Target, the bacterial ribonuclease VapC: MFIDASALVAILCAETGYVTLADHLRSSGRPITSAFAIFETVMALSRKNGLSVEDGETEVRRFLVSAGIAIVAIADDESQAALAAHARFGKGRGHPAQLNMGDCFAYACARTHDVPLLFVGDDFPRTDIRLATV

Starting nanobody: EVQLVESGGGLVQPGGSLRLSCAASGFTLSDNDMSWVRQAPGKGLEWIGRIFFFGFILYNPSLKSLVTISRDNSKNTLYLQMNSLRAEDTATYYCATVLKDEYGLEMEYWGQGTTVTVSS

This is the structural model for those sequences.
């Protein structure tokens, strides 16, 4: 299961609906995330909790270790999958999903590792990505 | 019935220490995330920290050096250790959680609070 930044933020900040996300995380045998998701999560914690970037990174990395979430690489295979996702579902491409760059890389990592995606929001359900069951 | 009951509040001198307790019933504390929150007189709610079901603890950065959250799963009890207390730490202290009801809806549960007064 690939964990998008939107799900990490919701769990860490106890946003509405986070209990269901935490249940999915608890039941995952091998949860994964990416460097881009870490970046987005740290930026969100900095805005929401007033953490410095350095302190936010420390807390996010401690959370990932404690939760058993592995960090996977973003390589050229992911760039190709992310570009394909943007062409089909990207912001400004006429598709209702309106994926931003971070979304396209979450989509890509989930596809290249052949795992479902854990997320918050309406964008990913409007694509063909396999979703973590709710 | 889900209940959270805080205790251990009282009057303390500046620089002193207190340990607050939150006794949980009606659910298993170690299967859920638990939070400490406080409210100073005439102020809004201030989040202190959260302990996650797997034992990870996230603190409010402004309070991180003053507080320690822990739990005793055999007693179904959450703790807040406070040290080097100051007058601005005078507040009512609450424990809280979010649980799913029988229909899967998320419901917030709060204790009634325990009052800490820091005064010379």
């Amino acid at each position: 299961m690939f964990i998008d930044a939107s799900a990490l933020v919701a769990i860490l900040c106890a946003e509405t609906g986070y209990v269901t996300l935490a249940d999915h995380l608890r039941s995952s045998g091998r949860p994964i995330t990416s460097a881009f998701a870490i970046f987005e999560t740290v930026m969100a914690l900095s805005r929401k909790n007033g953490l410095s970037v350095e302190d936010g990174e420390t807390e996010v990395r401690r959370f990932l270790v404690s939760a058993g979430i592995a960090i996977v690489a973003i390589a050229d295979d992911e760039s190709q999958a992310a570009l394909a996702a943007h062409a089909r579902f990207g912001k400004g491409r006429g598709h209702p999903a309106q994926l931003n760059m971070g979304d396209c890389f979450a989509y890509a990592c989930a596809r290249t590792h052949d795992v479902p995606l854990l997320f918050v929001g309406d964008d990913f359900p409007r694509t063909d990505i396999r979703l973590a069951t709710v | 019935e889900v209940q959270l009951v805080e205790s251990g509040g009282g009057l303390v001198q500046p620089g002193g220490s207190l340990r607050l307790s939150c006794a949980a019933s009606g659910f298993t504390l170690s299967d859920n995330d638990m939070s400490w929150v406080r409210q100073a007189p005439g102020k809004g709610l201030e989040w202190i920290g959260r302990i996650f079901f797997f034992g990870f603890i996230l603190y409010n950065p402004s309070l991180k050096s003053l507080v320690t959250i822990s739990r005793d799963n055999s007693k179904n009890t959450l703790y807040l250790q406070m040290n080097s207390l100051r007058a601005e730490d005078t507040a009512t202290y609450y424990c809280a959680t979010v649980l799913k009801d029988e229909y899967g809806l998320e419901m917030e549960y709060w204790g009634q609070g325990t009052t800490v007064t820091v005064s010379s």

The site spanned VapC helices and the loop from A14 to G17. The binder's CDR2 lay against target I11, L12, R26 and the helical face from E59 to A67, while CDR3 met G17 to D23. Residues are numbered sequentially along each chain, not by an antibody scheme. All structures and binding outcomes here were computed, not measured.

## Variant 1: F56Y

Binder F56, in CDR2, rested against target R62, F63 and S66. With F56Y, the nanobody was predicted to underperform the starting design. It could not be placed reliably on the target, so the cost of the added hydroxyl went unexplained.

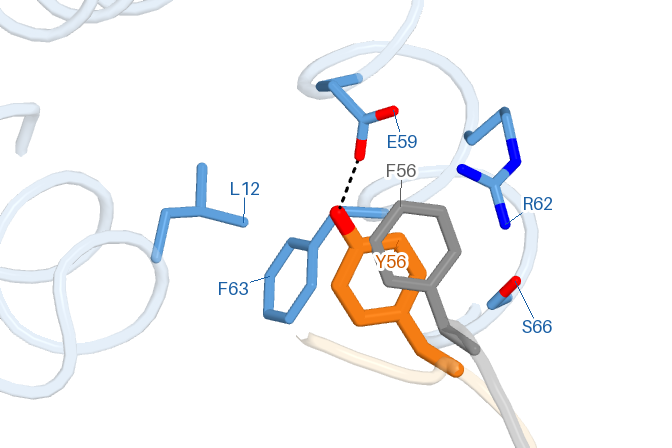
F56Y near target R62, F63 and S66, with the old side chain gray, the new one orange and target residues blue. Dashes in these pictures mark polar contacts in a single prediction; some don't hold up in repeat predictions, and the text doesn't count them.

## Variant 2: D33W, E106F

Binder D33 touched target Y18, and binder E106 hydrogen-bonded to the backbone of G17, Y18 and V19. The prediction was a large impairment. No dependable pose emerged. Phenylalanine cannot make those hydrogen bonds and tryptophan may have crowded Y18, but neither effect was isolated.

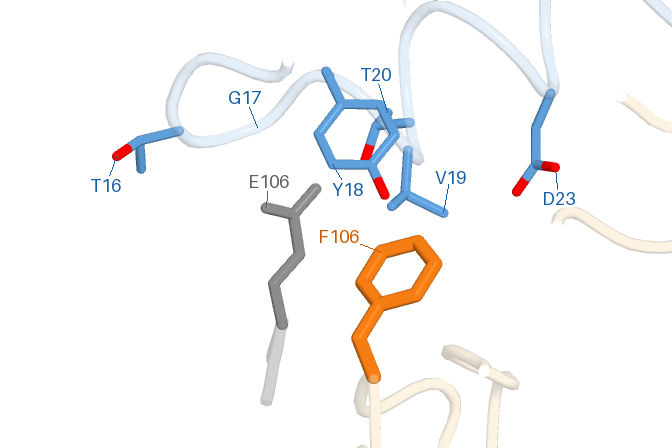
E106F beside target G17, Y18 and V19.

## Variant 3: K100L, L105N

In CDR3, K100 touched target V19, hydrogen-bonded to T20 and formed a salt bridge with D23; binder L105 had no lasting contact. The computed outcome was positive for binding, and this became the running best.

L100 kept only the V19 contact, and N105 stayed off the target. Leucine may suit that valine better than a lysine that is costly to desolvate, though either mutation could have supplied the gain.

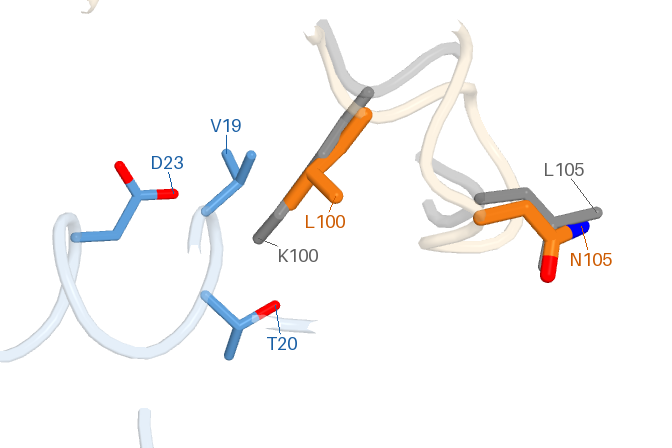
K100L and L105N, with target V19, T20 and D23.

## Variant 4: N32Y, F54T, F56Y

Binder N32 grazed target R26, F54 lay against F63, S66 and A67, and F56 against R62, F63 and S66. Predicted affinity went up, and all three mutations were carried forward.

Y32 reached target V19, T54 kept the old contacts and added a hydrogen bond to S66, and Y56 met E59, R62 and F63. Binder F53 gained target L25, while binder K64 lost its salt bridge to E59 and D31 traded its backbone hydrogen bond to R26 for packing. Since F56Y alone had hurt, its companions probably outweighed or accommodated it.

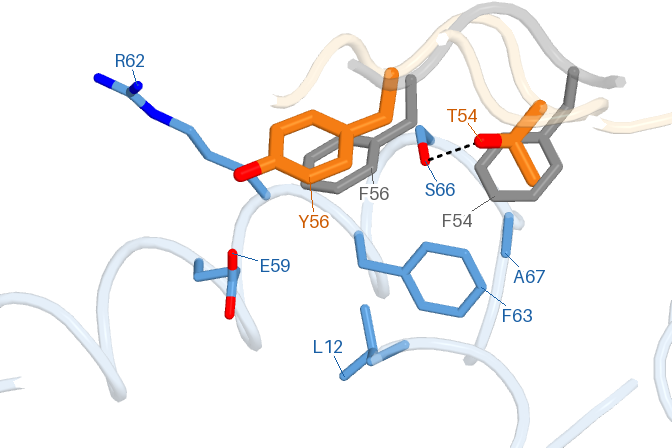
F56Y and F54T against target E59, R62, F63, S66 and A67.

## Variant 5: F53Y, T54F

Binder F53 sat against target A22, L25 and R26, and T54 hydrogen-bonded to target S66. Relative to the running best, modelled binding deteriorated sharply.

Y53 bonded to the R26 backbone but left A22 and L25, F54 lacked the S66 bond, and binder Y32 lost V19. The new polar contacts apparently did not repay these losses.

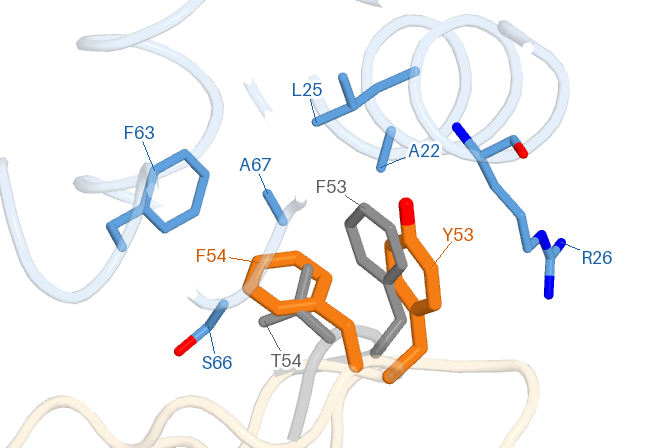
T54F and F53Y among target A22, L25, R26, F63 and S66.

## Variant 6: M107K

M107, in CDR3, made no persistent target contact. With lysine there, predicted affinity rose, giving a new running best.

K107 also stayed clear of the target. Binder D31 regained its backbone hydrogen bond to R26, but no direct contact explained the improvement.

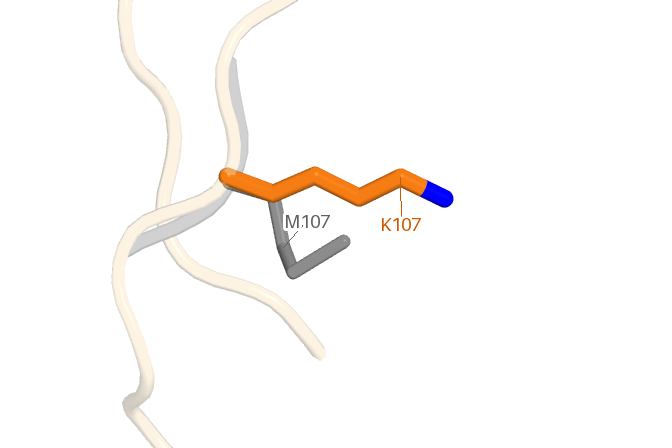
M107K, with no target residue close enough to draw.

## Variant 7: F52V

Binder F52 covered target I11, L12 and F63. The valine variant was predicted to bind less well than the running best.

V52 reached only F63, while binder T54 lost F63 and L58 lost E59. Valine was probably too short to span this hydrophobic patch.

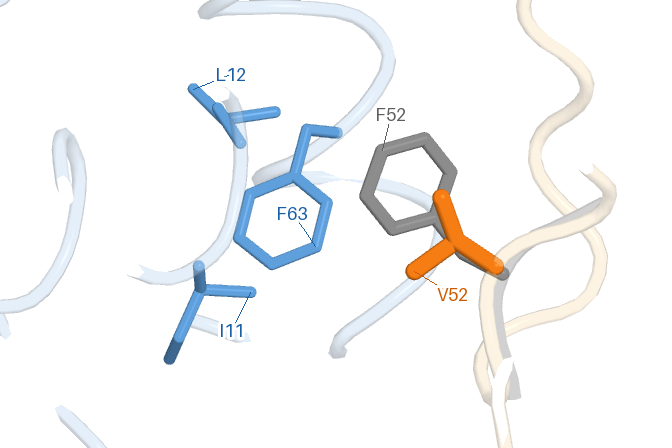
F52V facing target I11, L12 and F63.

## Variant 8: D33E

In the running best, D33 only brushed target Y18. Lengthening it to glutamate was a predicted impairment.

E33 and binder V98 both settled against Y18, but binder R50 lost its hydrogen bond to I11 and T54 lost F63. The longer acid may have disturbed more valuable contacts than it added.

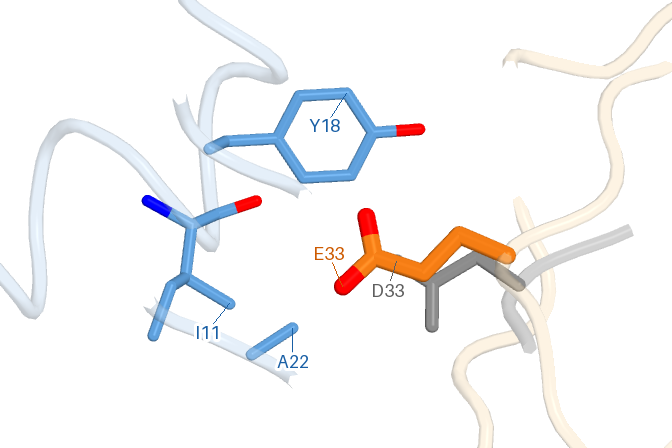
D33E near target I11, Y18 and A22.

## Variant 9: R50T

Binder R50 hydrogen-bonded to the backbone of target I11 and L12 and leaned on A14. The computed outcome for threonine was strongly negative for binding.

T50 held no stable contact. It presumably lacked arginine's reach to the backbone carbonyls near the end of that helix.

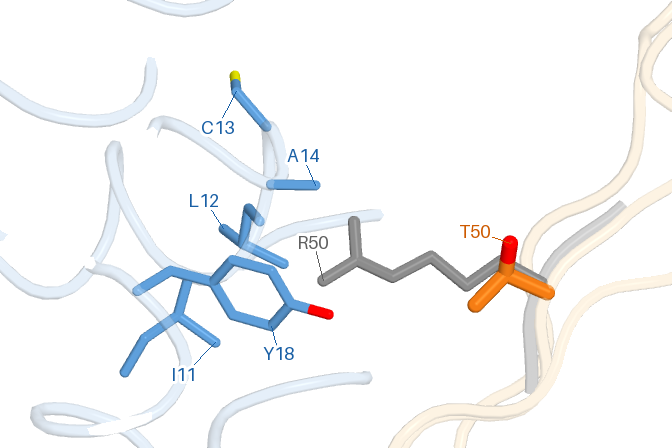
R50T beside target I11, L12 and A14.

## Variant 10: F53D, L58D

Binder F53 contacted target A22, L25 and R26, and L58 lay along target E59. Predicted affinity went down steeply.

The model found no trustworthy pose. One carboxylate would face a largely nonpolar patch and the other a like charge, so either could have been responsible.

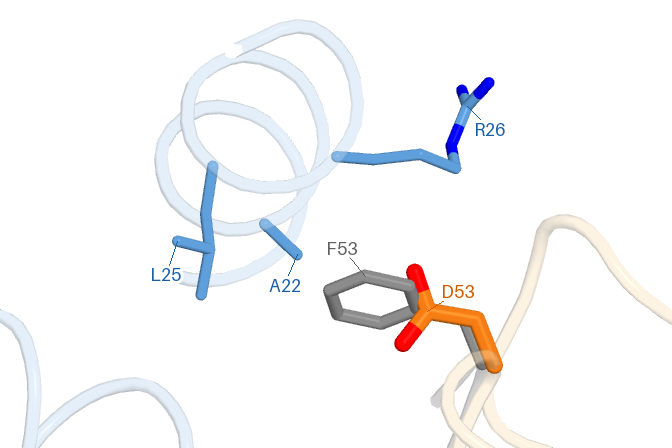
F53D laid onto the earlier design's pose, with target A22, L25 and R26.

## Variant 11: F53V

This mutation replaced only the binder ring lying on target A22, L25 and R26. Modelled binding deteriorated greatly against the running best.

The binder's placement was uncertain. Hydrophobicity alone seemed insufficient here, suggesting that the patch needs the ring's size and shape.

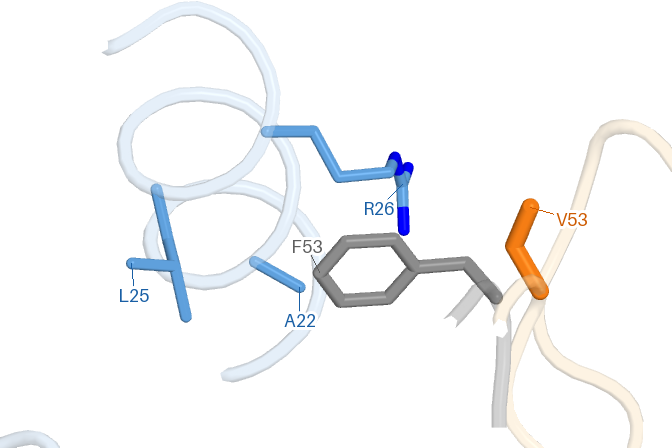
F53V near target A22, L25 and R26.

## Variant 12: T54F, Y56F

Binder T54 touched target F63, S66 and A67, with a hydrogen bond to S66, and Y56 touched R62 and F63. With both starting phenylalanines restored, predicted affinity fell far.

Both rings still lay on the helix, but the S66 bond was gone, and binder D31 lost its packing and salt bridge with R26. This supported T54 and Y56 as a pair without separating their contributions.

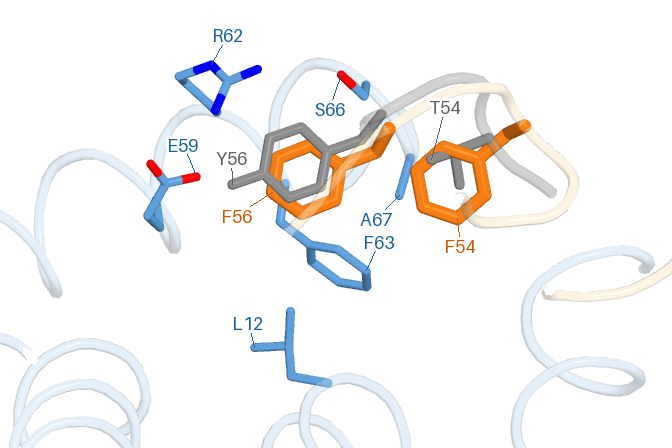
Y56F and T54F against target R62, F63, S66 and A67.

## Variant 13: R50Q, T54A, Y56D

Binder R50 bonded to the target backbone at I11 and L12, T54 bonded to S66, and Y56 rested on R62 and F63. The triple variant was predicted to fall well short of the running best.

It yielded no reliable pose. Shortening all three side chains probably sacrificed both hydrogen bonds and packing.

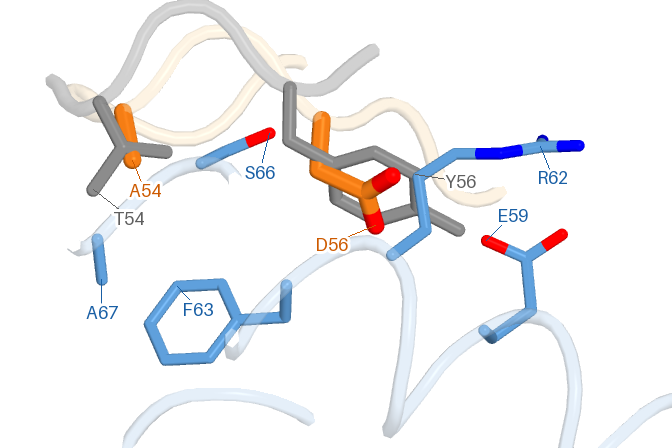
Y56D and T54A near target E59, R62, F63 and S66.

## Variant 14: R50F

Phenylalanine replaced the binder arginine that engaged target I11, L12 and A14. The prediction was a severe impairment.

F50 merely skimmed A14 and Y18, and binder L58 lost E59. Together with R50T, this suggested that the position needs both length and hydrogen-bond donors.

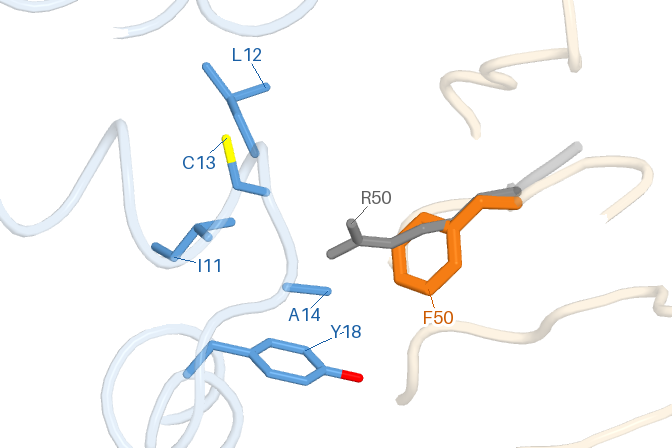
R50F beside target I11, L12, A14 and Y18.

## Variant 15: D33E, T54I, Y56F

Binder D33 grazed target Y18, T54 bonded to S66, and Y56 lay on R62 and F63. The computed outcome was heavily negative for binding.

E33 pressed against Y18, I54 kept its packing without the S66 bond, and F56 touched E59, R62 and F63. Binder R50 lost its bond to I11, as with D33E alone, and F53 lost L25. Several losses probably added up.

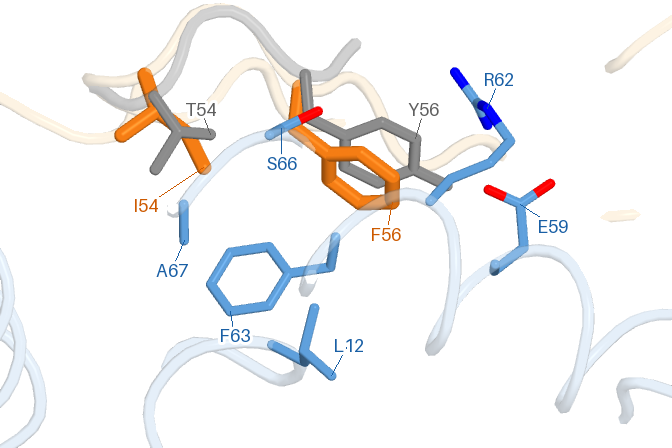
Y56F and T54I against target E59, R62, F63, S66 and A67.

## Variant 16: D31Y

D31, in CDR1, held target R26 through packing, a backbone hydrogen bond and a salt bridge. With tyrosine there, predicted affinity held about level, and the mutation was not kept.

Y31 retained only the packing. A ring against arginine may have offset the lost polar contacts, or those contacts may have been worth little.

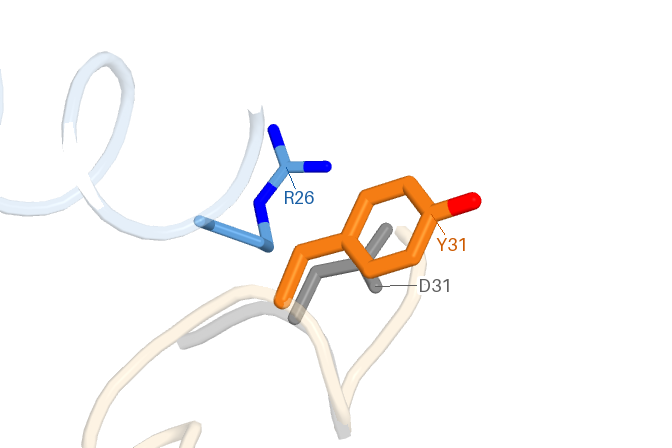
D31Y beside target R26.

## Final design

The overall best was variant 6, carrying N32Y, F54T, F56Y, K100L, L105N and M107K. It was predicted to bind far better than the start, with a confidently modelled interface.

Final sequence: EVQLVESGGGLVQPGGSLRLSCAASGFTLSDYDMSWVRQAPGKGLEWIGRIFFTGYILYNPSLKSLVTISRDNSKNTLYLQMNSLRAEDTATYYCATVLLDEYGNEKEYWGQGTTVTVSS

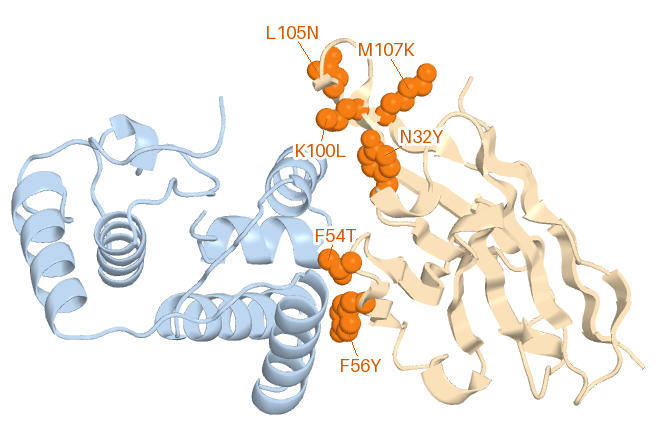
The final complex, with the target pale blue, the binder pale orange and side chains that differ from the start as orange spheres.

## What the target wants

The predictions favored an interface carried by CDR2. That meant arginine at binder position 50 to reach the target backbone at I11 and L12, and phenylalanines at 52 and 53 to cover I11, L12 and F63 and then A22, L25 and R26, respectively. Threonine at 54, bonding to target S66, was favored together with tyrosine at 56 on R62 and F63.

Around target V19, the best model placed binder Y32, V98 and L100, with E106 bonding to the neighboring backbone, although none was tested alone. Lysine was preferred to methionine at 107 despite making no steady contact, and position 31 accepted aspartate or tyrosine.

The predictions argued against replacing R50, shrinking either phenylalanine or lengthening D33. They also disfavored every combination that removed the T54 hydroxyl or the E106 carboxylate, or that put aspartate on the CDR2 contact face.